Side-chain replacements in a minibinder against TagF

A glutamate projected from a helix in the middle of the binding site, a charged group with hydrophobic residues close by. The target was TagF, a type VI secretion system-associated protein from Rhodovulum, possibly represented here by a single domain. All structures and outcomes described here were computed, not measured.

Target sequence: MTPATGYFGKIPSAGNVVTQGVPGLVRIALERWMTAHLATRAAWPGCWPRTGLRATLDLEKGTLTALILPSRDRSRRPFPLACCRMPGLDWEAADRWCDGALPTAQAATAGALSPASLGAALAALPVLSGDSPEPGLWVANPPAAEDRPVAQILSDLMGPIGAV

Starting binder, 76 residues: DPKRKIREKAEELRAELRRLGGSDEDVDMIVDNFYDLANMYLDAAGDDFDEDAFDEHLQFQYDFGVSFLKLLKAHR

Predicted complex (target, then binder):
């Protein structure tokens, strides 16, 4: 059980979707989750919380904690960036990890990091210990124990799609 | 040939987005994202490649592209 970091998404320094460090089957599941729930919101970045959307996800092929920001590629095509720690963490450790990752994620979405530099910067973050992962979505407050659809949770956290 | 499947599905998507009244800019953006994500799936699958799962993934991305255009048009 060795913690690892990685990412998936777009950054302005690259022309296409980029990824590093996320195992292939977990990456497929993460891609589908981000596409289904977040990709359209990247077109309206003003609706994203300034400290990012935070998640611990129980994906079919594994768990991860992610700090997720709106982003775009070099051609300005929108898609989020997820900066990931695997396996996922309990909420308190996950939130601390995300705080530590935030300056790196912000630099990446501002175009200041190459794909290689982003990967290296994430790998240099402190390795946090945690207990069993606690799936959930949050911004500032601990996630409530909820069985509501993800779309409803996101509307509560980030507002309706398209800055209504 | 997975790459041929991507191209054929992307062209189906482009045609549908145009039929729905997408601007050239929106159509190009959505189709380019389709290519990016489809190619990432191929890279991720590697030895675990399953043709039926890949076809389903392409349809998932196609359906997303259509839905995204509809959202863009509703909020412009």
């Amino acid at each position: 059980m060795t913690p690892a970091t990685g990412y998936f998404g777009k950054i302005p320094s690259a022309g296409n979707v980029v990824t590093q460090g996320v195992p292939g089957l977990v990456r497929i599941a993460l891609e589908r989750w981000m596409t289904a729930h977040l990709a359209t919101r990247a077109a309206w970045p003003g609706c994203w919380p300034r400290t990012g959307l935070r998640a611990t996800l129980d994906l079919e092929k594994g768990t991860l904690t992610a700090l997720i920001l709106p982003s775009r590629d070099r051609s300005r095509r929108p898609f989020p960036l997820a900066c990931c720690r695997m396996p996922g963490l309990d909420w308190e450790a996950a939130d601390r990890w995300c705080d530590g990752a935030l300056p790196t994620a912000q630099a990446a979405t501002a175009g200041a990091l190459s794909p290689a530099s982003l990967g290296a910067a994430l790998a240099a973050l402190p390795v946090l210990s945690g207990d069993s992962p606690e799936p959930g979505l949050w911004v500032a407050n601990p996630p409530a124990a909820e069985d509501r659809p993800v779309a409803q949770i996101l509307s509560d956290l980030m507002g309706p799609i398209g800055a209504v | 040939d997975p790459k041929r499947k991507i191209r054929e599905k992307a062209e189906e998507l482009r045609a549908e987005l145009r039929r729905l009244g997408g601007s050239d800019e929106d159509v190009d953006m959505i189709v380019d994202n389709f290519y990016d994500l489809a190619n990432m799936y191929l890279d991720a699958a590697g030895d675990d490649f399953d043709e039926d799962a890949f076809d389903e993934h392409l349809q998932f991305q196609y359906d997303f592209g259509v839905s995204f255009l509809k959202l863009l048009k509703a909020h412009r």

That glutamate was the target's Glu31. The binder's second helix lay across the target's Phe8, Val17 and Phe79 and nearby charged loops, while its third ran from the target's Glu31 and Arg32 toward Trp44. Each step altered the best design so far and was compared with it.

1. F64Y added a hydroxyl to Phe64, which rested on the target's Thr35, Ala39 and Thr40 from the binder's third helix. Following F64Y, the binder was predicted to bind less tightly, and Phe64 stayed. Tyrosine touched the same residues, while the binder's Met40 lost the target's Phe8 and its His75 gained a hydrogen bond to the target's Ile161 backbone. The longer ring may have been too large for this spot.

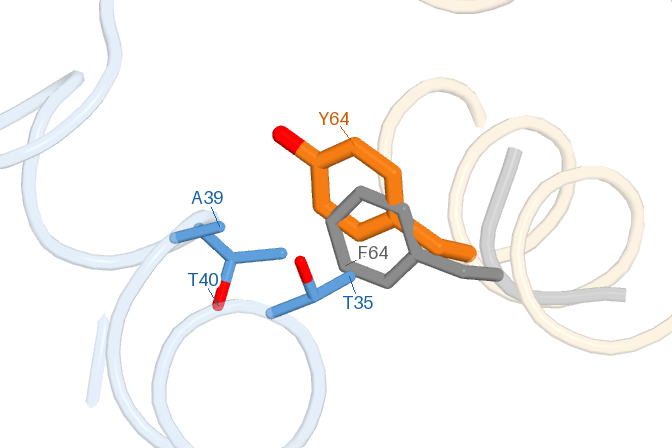
F64Y beside the target's Thr35, Ala39 and Thr40, with the old side chain gray, the new one orange and target residues blue. Throughout, dashed lines are the polar contacts of just the one model drawn; the discussion ignores those that don't recur across predictions.

2. L37Q put an amide in place of Leu37, which lay against the target's Glu31 and Phe79 from the second helix. The replacement was predicted to be very unfavorable for binding and was dropped. The variant could not be placed reliably on the target. Burying a polar group beside a phenylalanine ring probably carried a cost that leucine avoided.

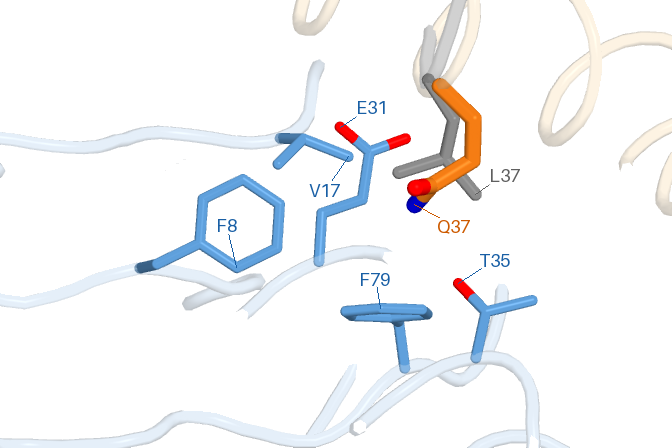
L37Q laid onto the earlier pose, with the target's Phe8, Val17, Glu31, Thr35 and Phe79.

3. H57K replaced the third helix's His57, which hydrogen-bonded to the target's Glu31 and Arg32 and leaned on the arginine. The mutant looked like a major setback in the prediction, so histidine remained. No dependable binding arrangement emerged. Lysine might have paired with the glutamate, but it lacked a flat ring and would have brought positive charge close to the arginine.

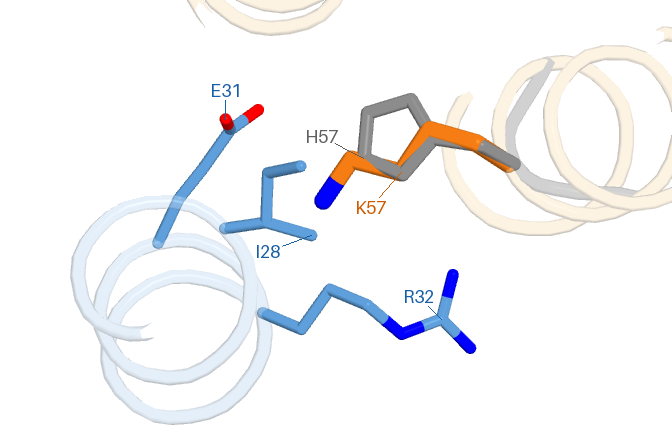
H57K laid onto the earlier pose, with the target's Ile28, Glu31 and Arg32.

4. F60Y added a hydroxyl to Phe60, seated on the third helix against the target's Arg32, Thr35 and Ala36. With F60Y, the binder was expected to bind far less tightly, and the replacement was discarded. Its position on the target became uncertain. A close-fitting, mostly nonpolar seat may have offered the hydroxyl neither room nor a partner.

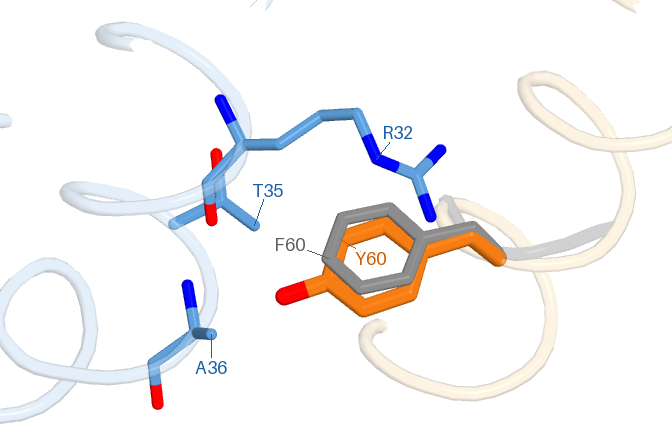
F60Y superimposed on the earlier pose, with the target's Arg32, Thr35 and Ala36.

5. F64H put a smaller, polar ring where Phe64 touched the target's Thr35, Ala39 and Thr40. It was computed to be highly favorable for binding and gave the new best design so far. His64 touched only Thr35, but the binder's Asp43 gained a salt bridge to the target's Arg27, and its Gln61 a hydrogen bond to the target's Thr35. Since tyrosine had fared poorly, the smaller size may have mattered most, letting both helices settle.

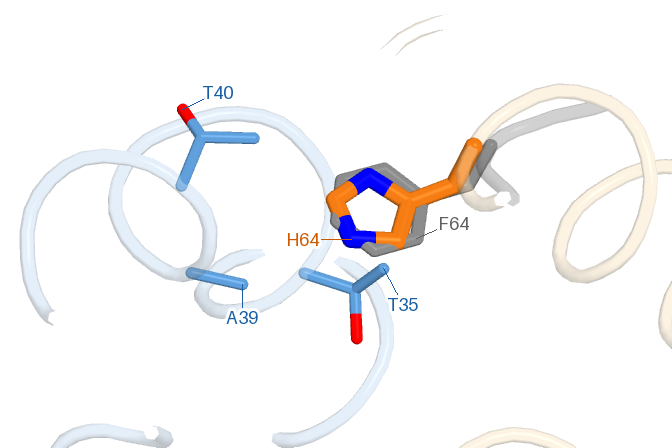
F64H with the target's Thr35, Ala39 and Thr40.

6. D36E lengthened the second helix's Asp36, which touched the target's Asn16 and Val17 near the like-charged Asp73. The modelled mutant looked much worse and was set aside. Glu36 reached the target's Arg77 and Val17 backbone, but the binder lost its Leu37 contact with the target's Phe79, its Asp43 bridge to Arg27 and its His57 bond to Glu31. The extra length seemed to buy local bonds at the expense of the wider fit.

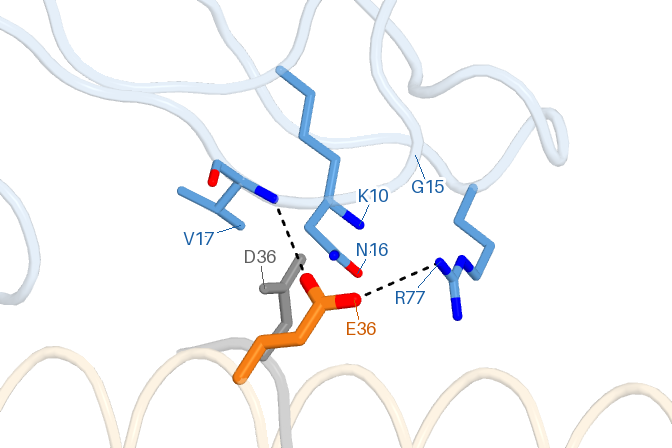
D36E among the target's Lys10, Gly15, Asn16, Val17 and Arg77.

7. F60V exchanged the ring lying on the target's Arg32, Thr35 and Ala36 for a short, branched side chain. Binding was predicted to be far weaker afterward, so Phe60 was retained. No trustworthy complex was obtained. Valine probably covered too little surface and suited the helix less well. Together with tyrosine, it suggested a need for phenylalanine's particular shape.

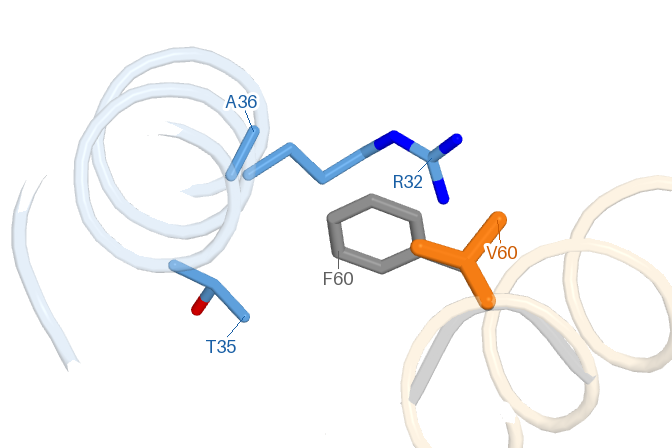
F60V laid onto the earlier pose, with the target's Arg32, Thr35 and Ala36.

8. N33Q and A45L were made together in the second helix, where Asn33 hydrogen-bonded to the target's Lys10 and Ala45 only grazed its Ile28. The pair was predicted to be unfavorable for binding, and neither was kept. Gln33 held the lysine and reached the target's Phe79, while Leu45 still made only slight contact. The binder's Leu37 traded the target's Phe79 for Val17, and the binder's Asp43 lost its salt bridge. Glutamine may have crowded Leu37, but the two effects could not be separated.

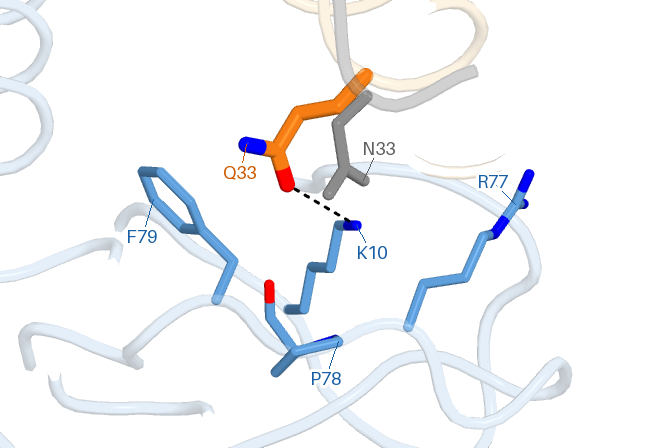
N33Q with the target's Lys10, Arg77, Pro78 and Phe79.

9. L37V shortened Leu37, by then in contact with the target's Phe8, Glu31 and Phe79. In the prediction this mutant looked like a large loss, and leucine stayed. The binding geometry was too uncertain to interpret. Valine preserved the nonpolar character, so insufficient reach or branching next to the backbone was the likelier problem.

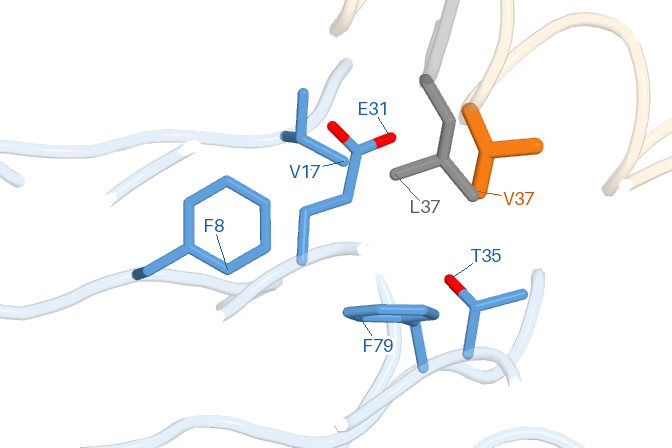
L37V with the target's Phe8, Val17, Glu31, Thr35 and Phe79.

10. N33M replaced the amide that hydrogen-bonded to the target's Lys10 with a longer, nonpolar chain. Following N33M, the binder was expected to hold the target much more weakly, and it was not carried forward. It had no well-defined placement. Methionine would have been a poor partner for the lysine and may have been too long for the space.

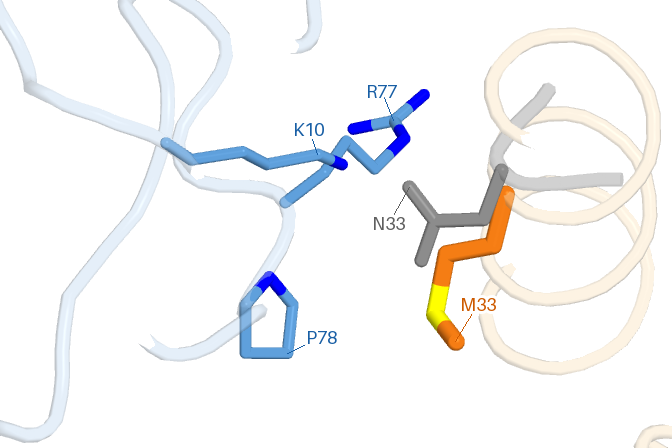
N33M with the target's Lys10, Arg77 and Pro78.

11. D36S removed the charge from Asp36, next to the target's Asn16, Val17 and Asp73. It was predicted to be strongly unfavorable for binding and was rejected. Ser36 hydrogen-bonded to Asn16 and escaped the like charge, but no longer touched Val17. The binder's Asp43 bridge to the target's Arg27 and its Gln61 bond to Thr35 also vanished. Considering glutamate too, this position appeared to need both aspartate's length and its charge, perhaps for the target's nearby Lys10.

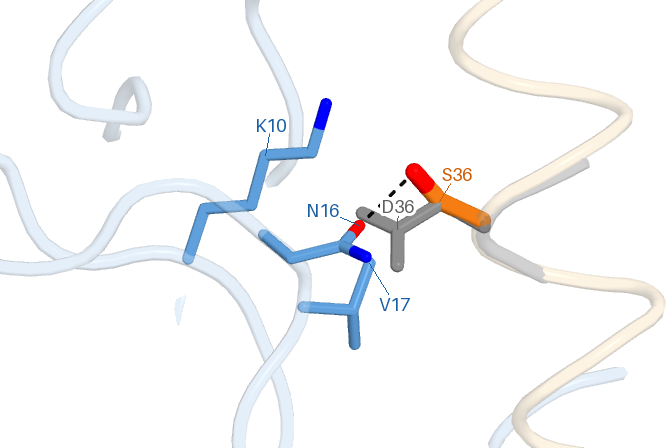
D36S with the target's Lys10, Asn16 and Val17.

12. Q61K introduced a positive charge at Gln61, which hydrogen-bonded from the third helix to the target's Glu31 and Thr35. The mutant looked like an improvement in predicted binding and became the best design so far. Lys61 formed a salt bridge with Glu31 while both bonding to and lying against Thr35. The binder's Asp48 also reached the target's Leu25, though its His57 let go of Arg32. The charge pairing probably outweighed that loss.

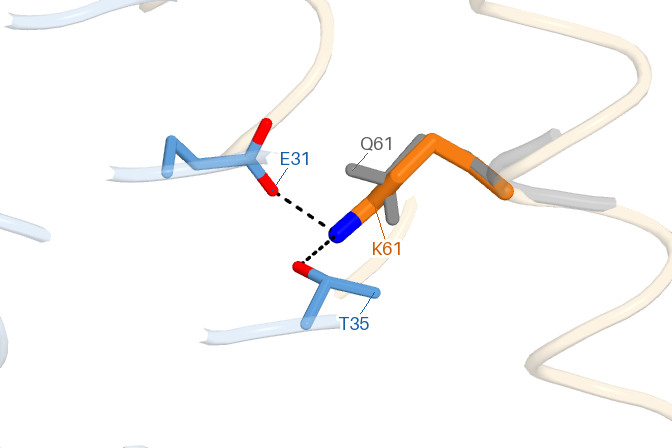
Q61K with the target's Glu31 and Thr35.

13. L37N placed a short amide where Leu37 now touched the target's Val17 and Phe79. The resulting binder was predicted to bind far less tightly and was dropped. Its orientation on the target was unresolved. Asparagine resembled leucine in outline, which suggested that this patch required nonpolar character as well as shape.

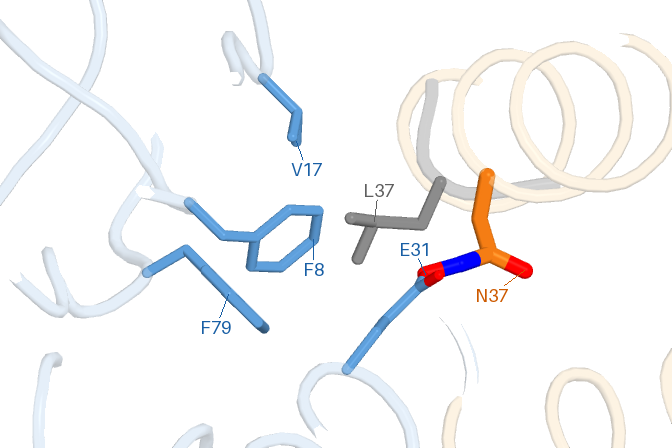
L37N with the target's Phe8, Val17, Glu31 and Phe79.

14. N33D gave a negative charge to Asn33, which hydrogen-bonded to the target's Lys10 and Pro78 backbone and touched Arg77. It was computed to be neutral for binding, so asparagine remained. Asp33 formed a salt bridge with Lys10 but gave up the backbone bond and sat near the target's Asp73. The binder's Asp36 lost its own bridge to that lysine, so one ion pair seemed simply to replace another.

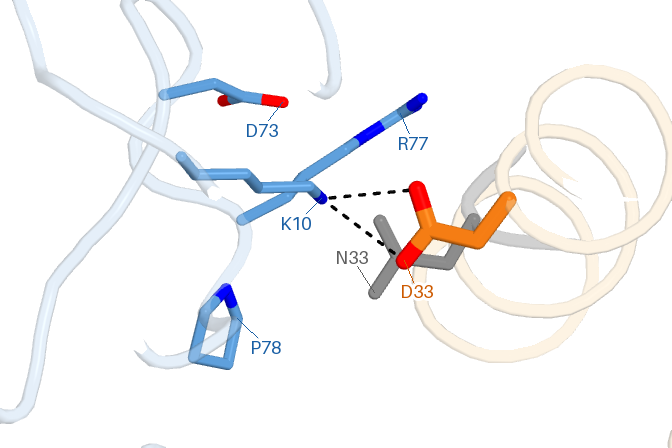
N33D among the target's Lys10, Asp73, Arg77 and Pro78.

15. L37W put a bulky double ring in place of the leucine resting on the target's Val17 and Phe79. The modelled mutant looked considerably worse, and Leu37 stayed. Trp37 also reached the target's Phe8 and Glu31, and some polar bonds formed elsewhere. However, the binder's Met29 lost the target's Pro78, and its Asp32 lost the salt bridge to Arg77. The ring may have pried that end of the helix off the loop.

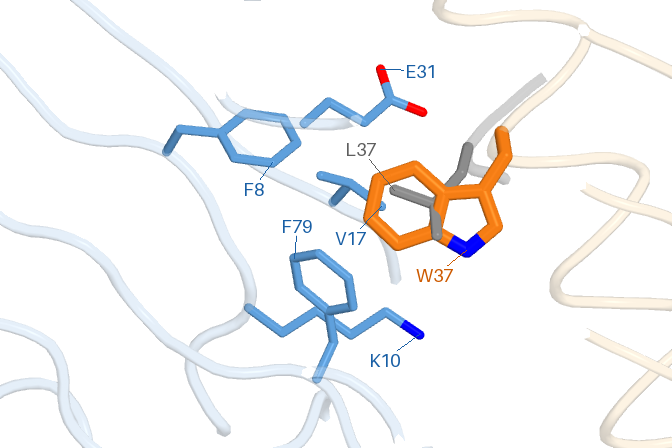
L37W with the target's Phe8, Lys10, Val17, Glu31 and Phe79.

16. H57Y and L71E were combined in the third helix, where His57 hydrogen-bonded to the target's Glu31 and Leu71 touched its Thr40 and Ile161. Following both replacements, the binder was predicted to bind more tightly and became the best design so far. Tyr57 kept the hydrogen bond and lay against both Glu31 and Arg32, as a broad, uncharged ring might do better than lysine. Glu71 touched only Thr40, and the binder's Phe68 lost the target's Trp44. Neither replacement could be credited alone.

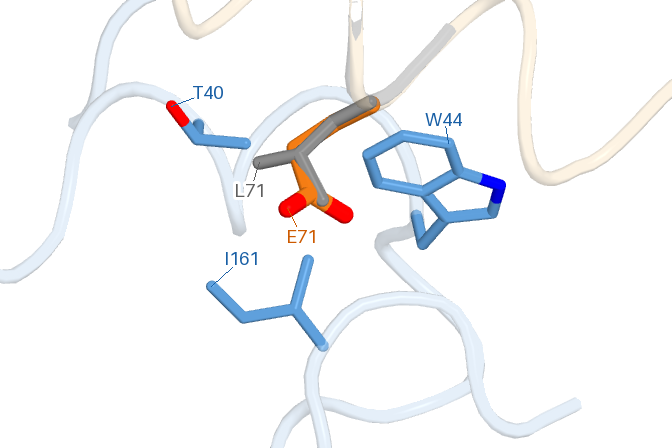
L71E with the target's Thr40, Trp44 and Ile161.

17. K61H replaced the lysine that paired with the target's Glu31 and bonded to Thr35. It was predicted to be unfavorable for binding, and Lys61 was retained. His61 still touched Thr35 but offered Glu31 only a hydrogen bond, and the binder's Asp43 lost the target's Arg27. Like glutamine, a mostly neutral histidine probably could not match lysine's charged tip.

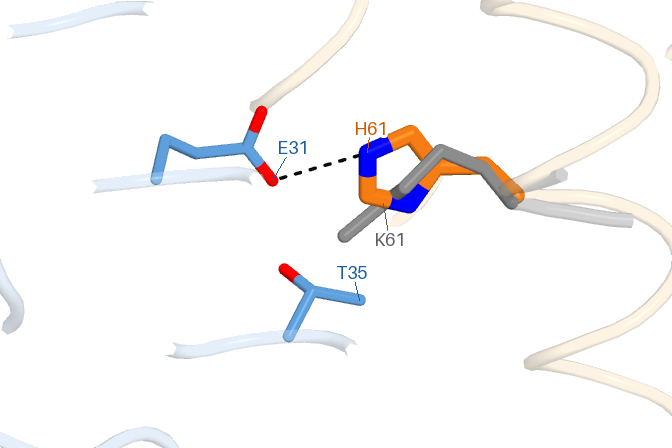
K61H with the target's Glu31 and Thr35.

18. E71A trimmed Glu71, which rested on the target's Thr40. The mutant looked about even in predicted binding, so glutamate stayed. Ala71 only brushed the target's Thr40 and Trp44, and the binder's Leu37 lost contact with Glu31. Glutamate thus appeared to contribute little. That pointed toward Tyr57 as the source of the gain in step 16, although removing Leu71 could also have helped.

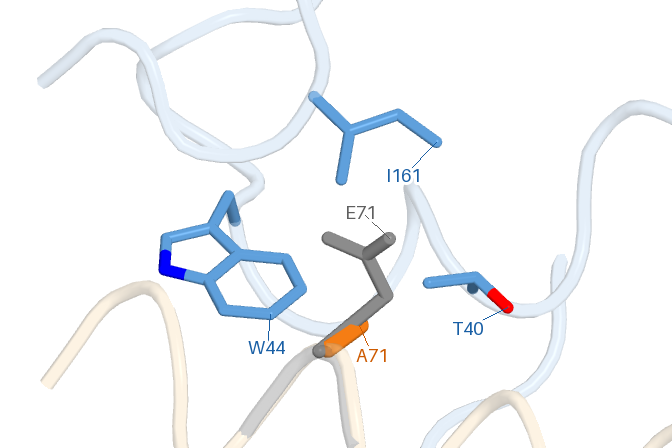
E71A with the target's Thr40, Trp44 and Ile161.

The overall best design came from step 16 and carried H57Y, Q61K, F64H and L71E. Its predicted binding was far better than the starting design's, and its interface was modelled with confidence.

Final binder: DPKRKIREKAEELRAELRRLGGSDEDVDMIVDNFYDLANMYLDAAGDDFDEDAFDEYLQFKYDHGVSFLKELKAHR

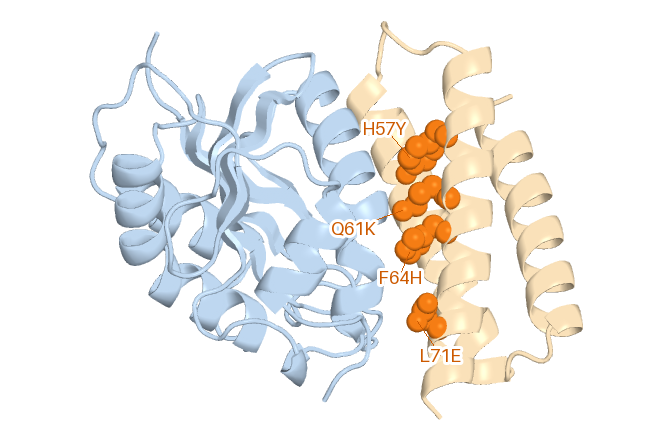
The final complex, with the target pale blue, the binder pale orange and the side chains that differ from the start as orange spheres.

On the binder's second helix, the predictions favored leucine at position 37, against the target's Phe8, Val17, Glu31 and Phe79. Polar, smaller and bulkier replacements all did much worse. They also favored aspartate at 36 and a short polar residue, asparagine or aspartate, at 33, both facing the target's Lys10. The binder's Met40 and its salt bridges from Asp32 and Asp43 to the target's Arg77 and Arg27 supported this helix, but were never varied.

On the third helix, the predictions favored phenylalanine at 60 and lysine at 61, the latter pairing with the target's Glu31. They preferred histidine to larger rings at 64, where it hydrogen-bonded to the target's Thr40 and Thr35 backbone in the final model. Position 57 appeared to need a ring able to hydrogen-bond, probably tyrosine, while 71 accepted glutamate or alanine. The predictions argued against lysine at 57, beside the target's Arg32, and against resizing the side chains at 36, 37 and 60, even where that added local contacts.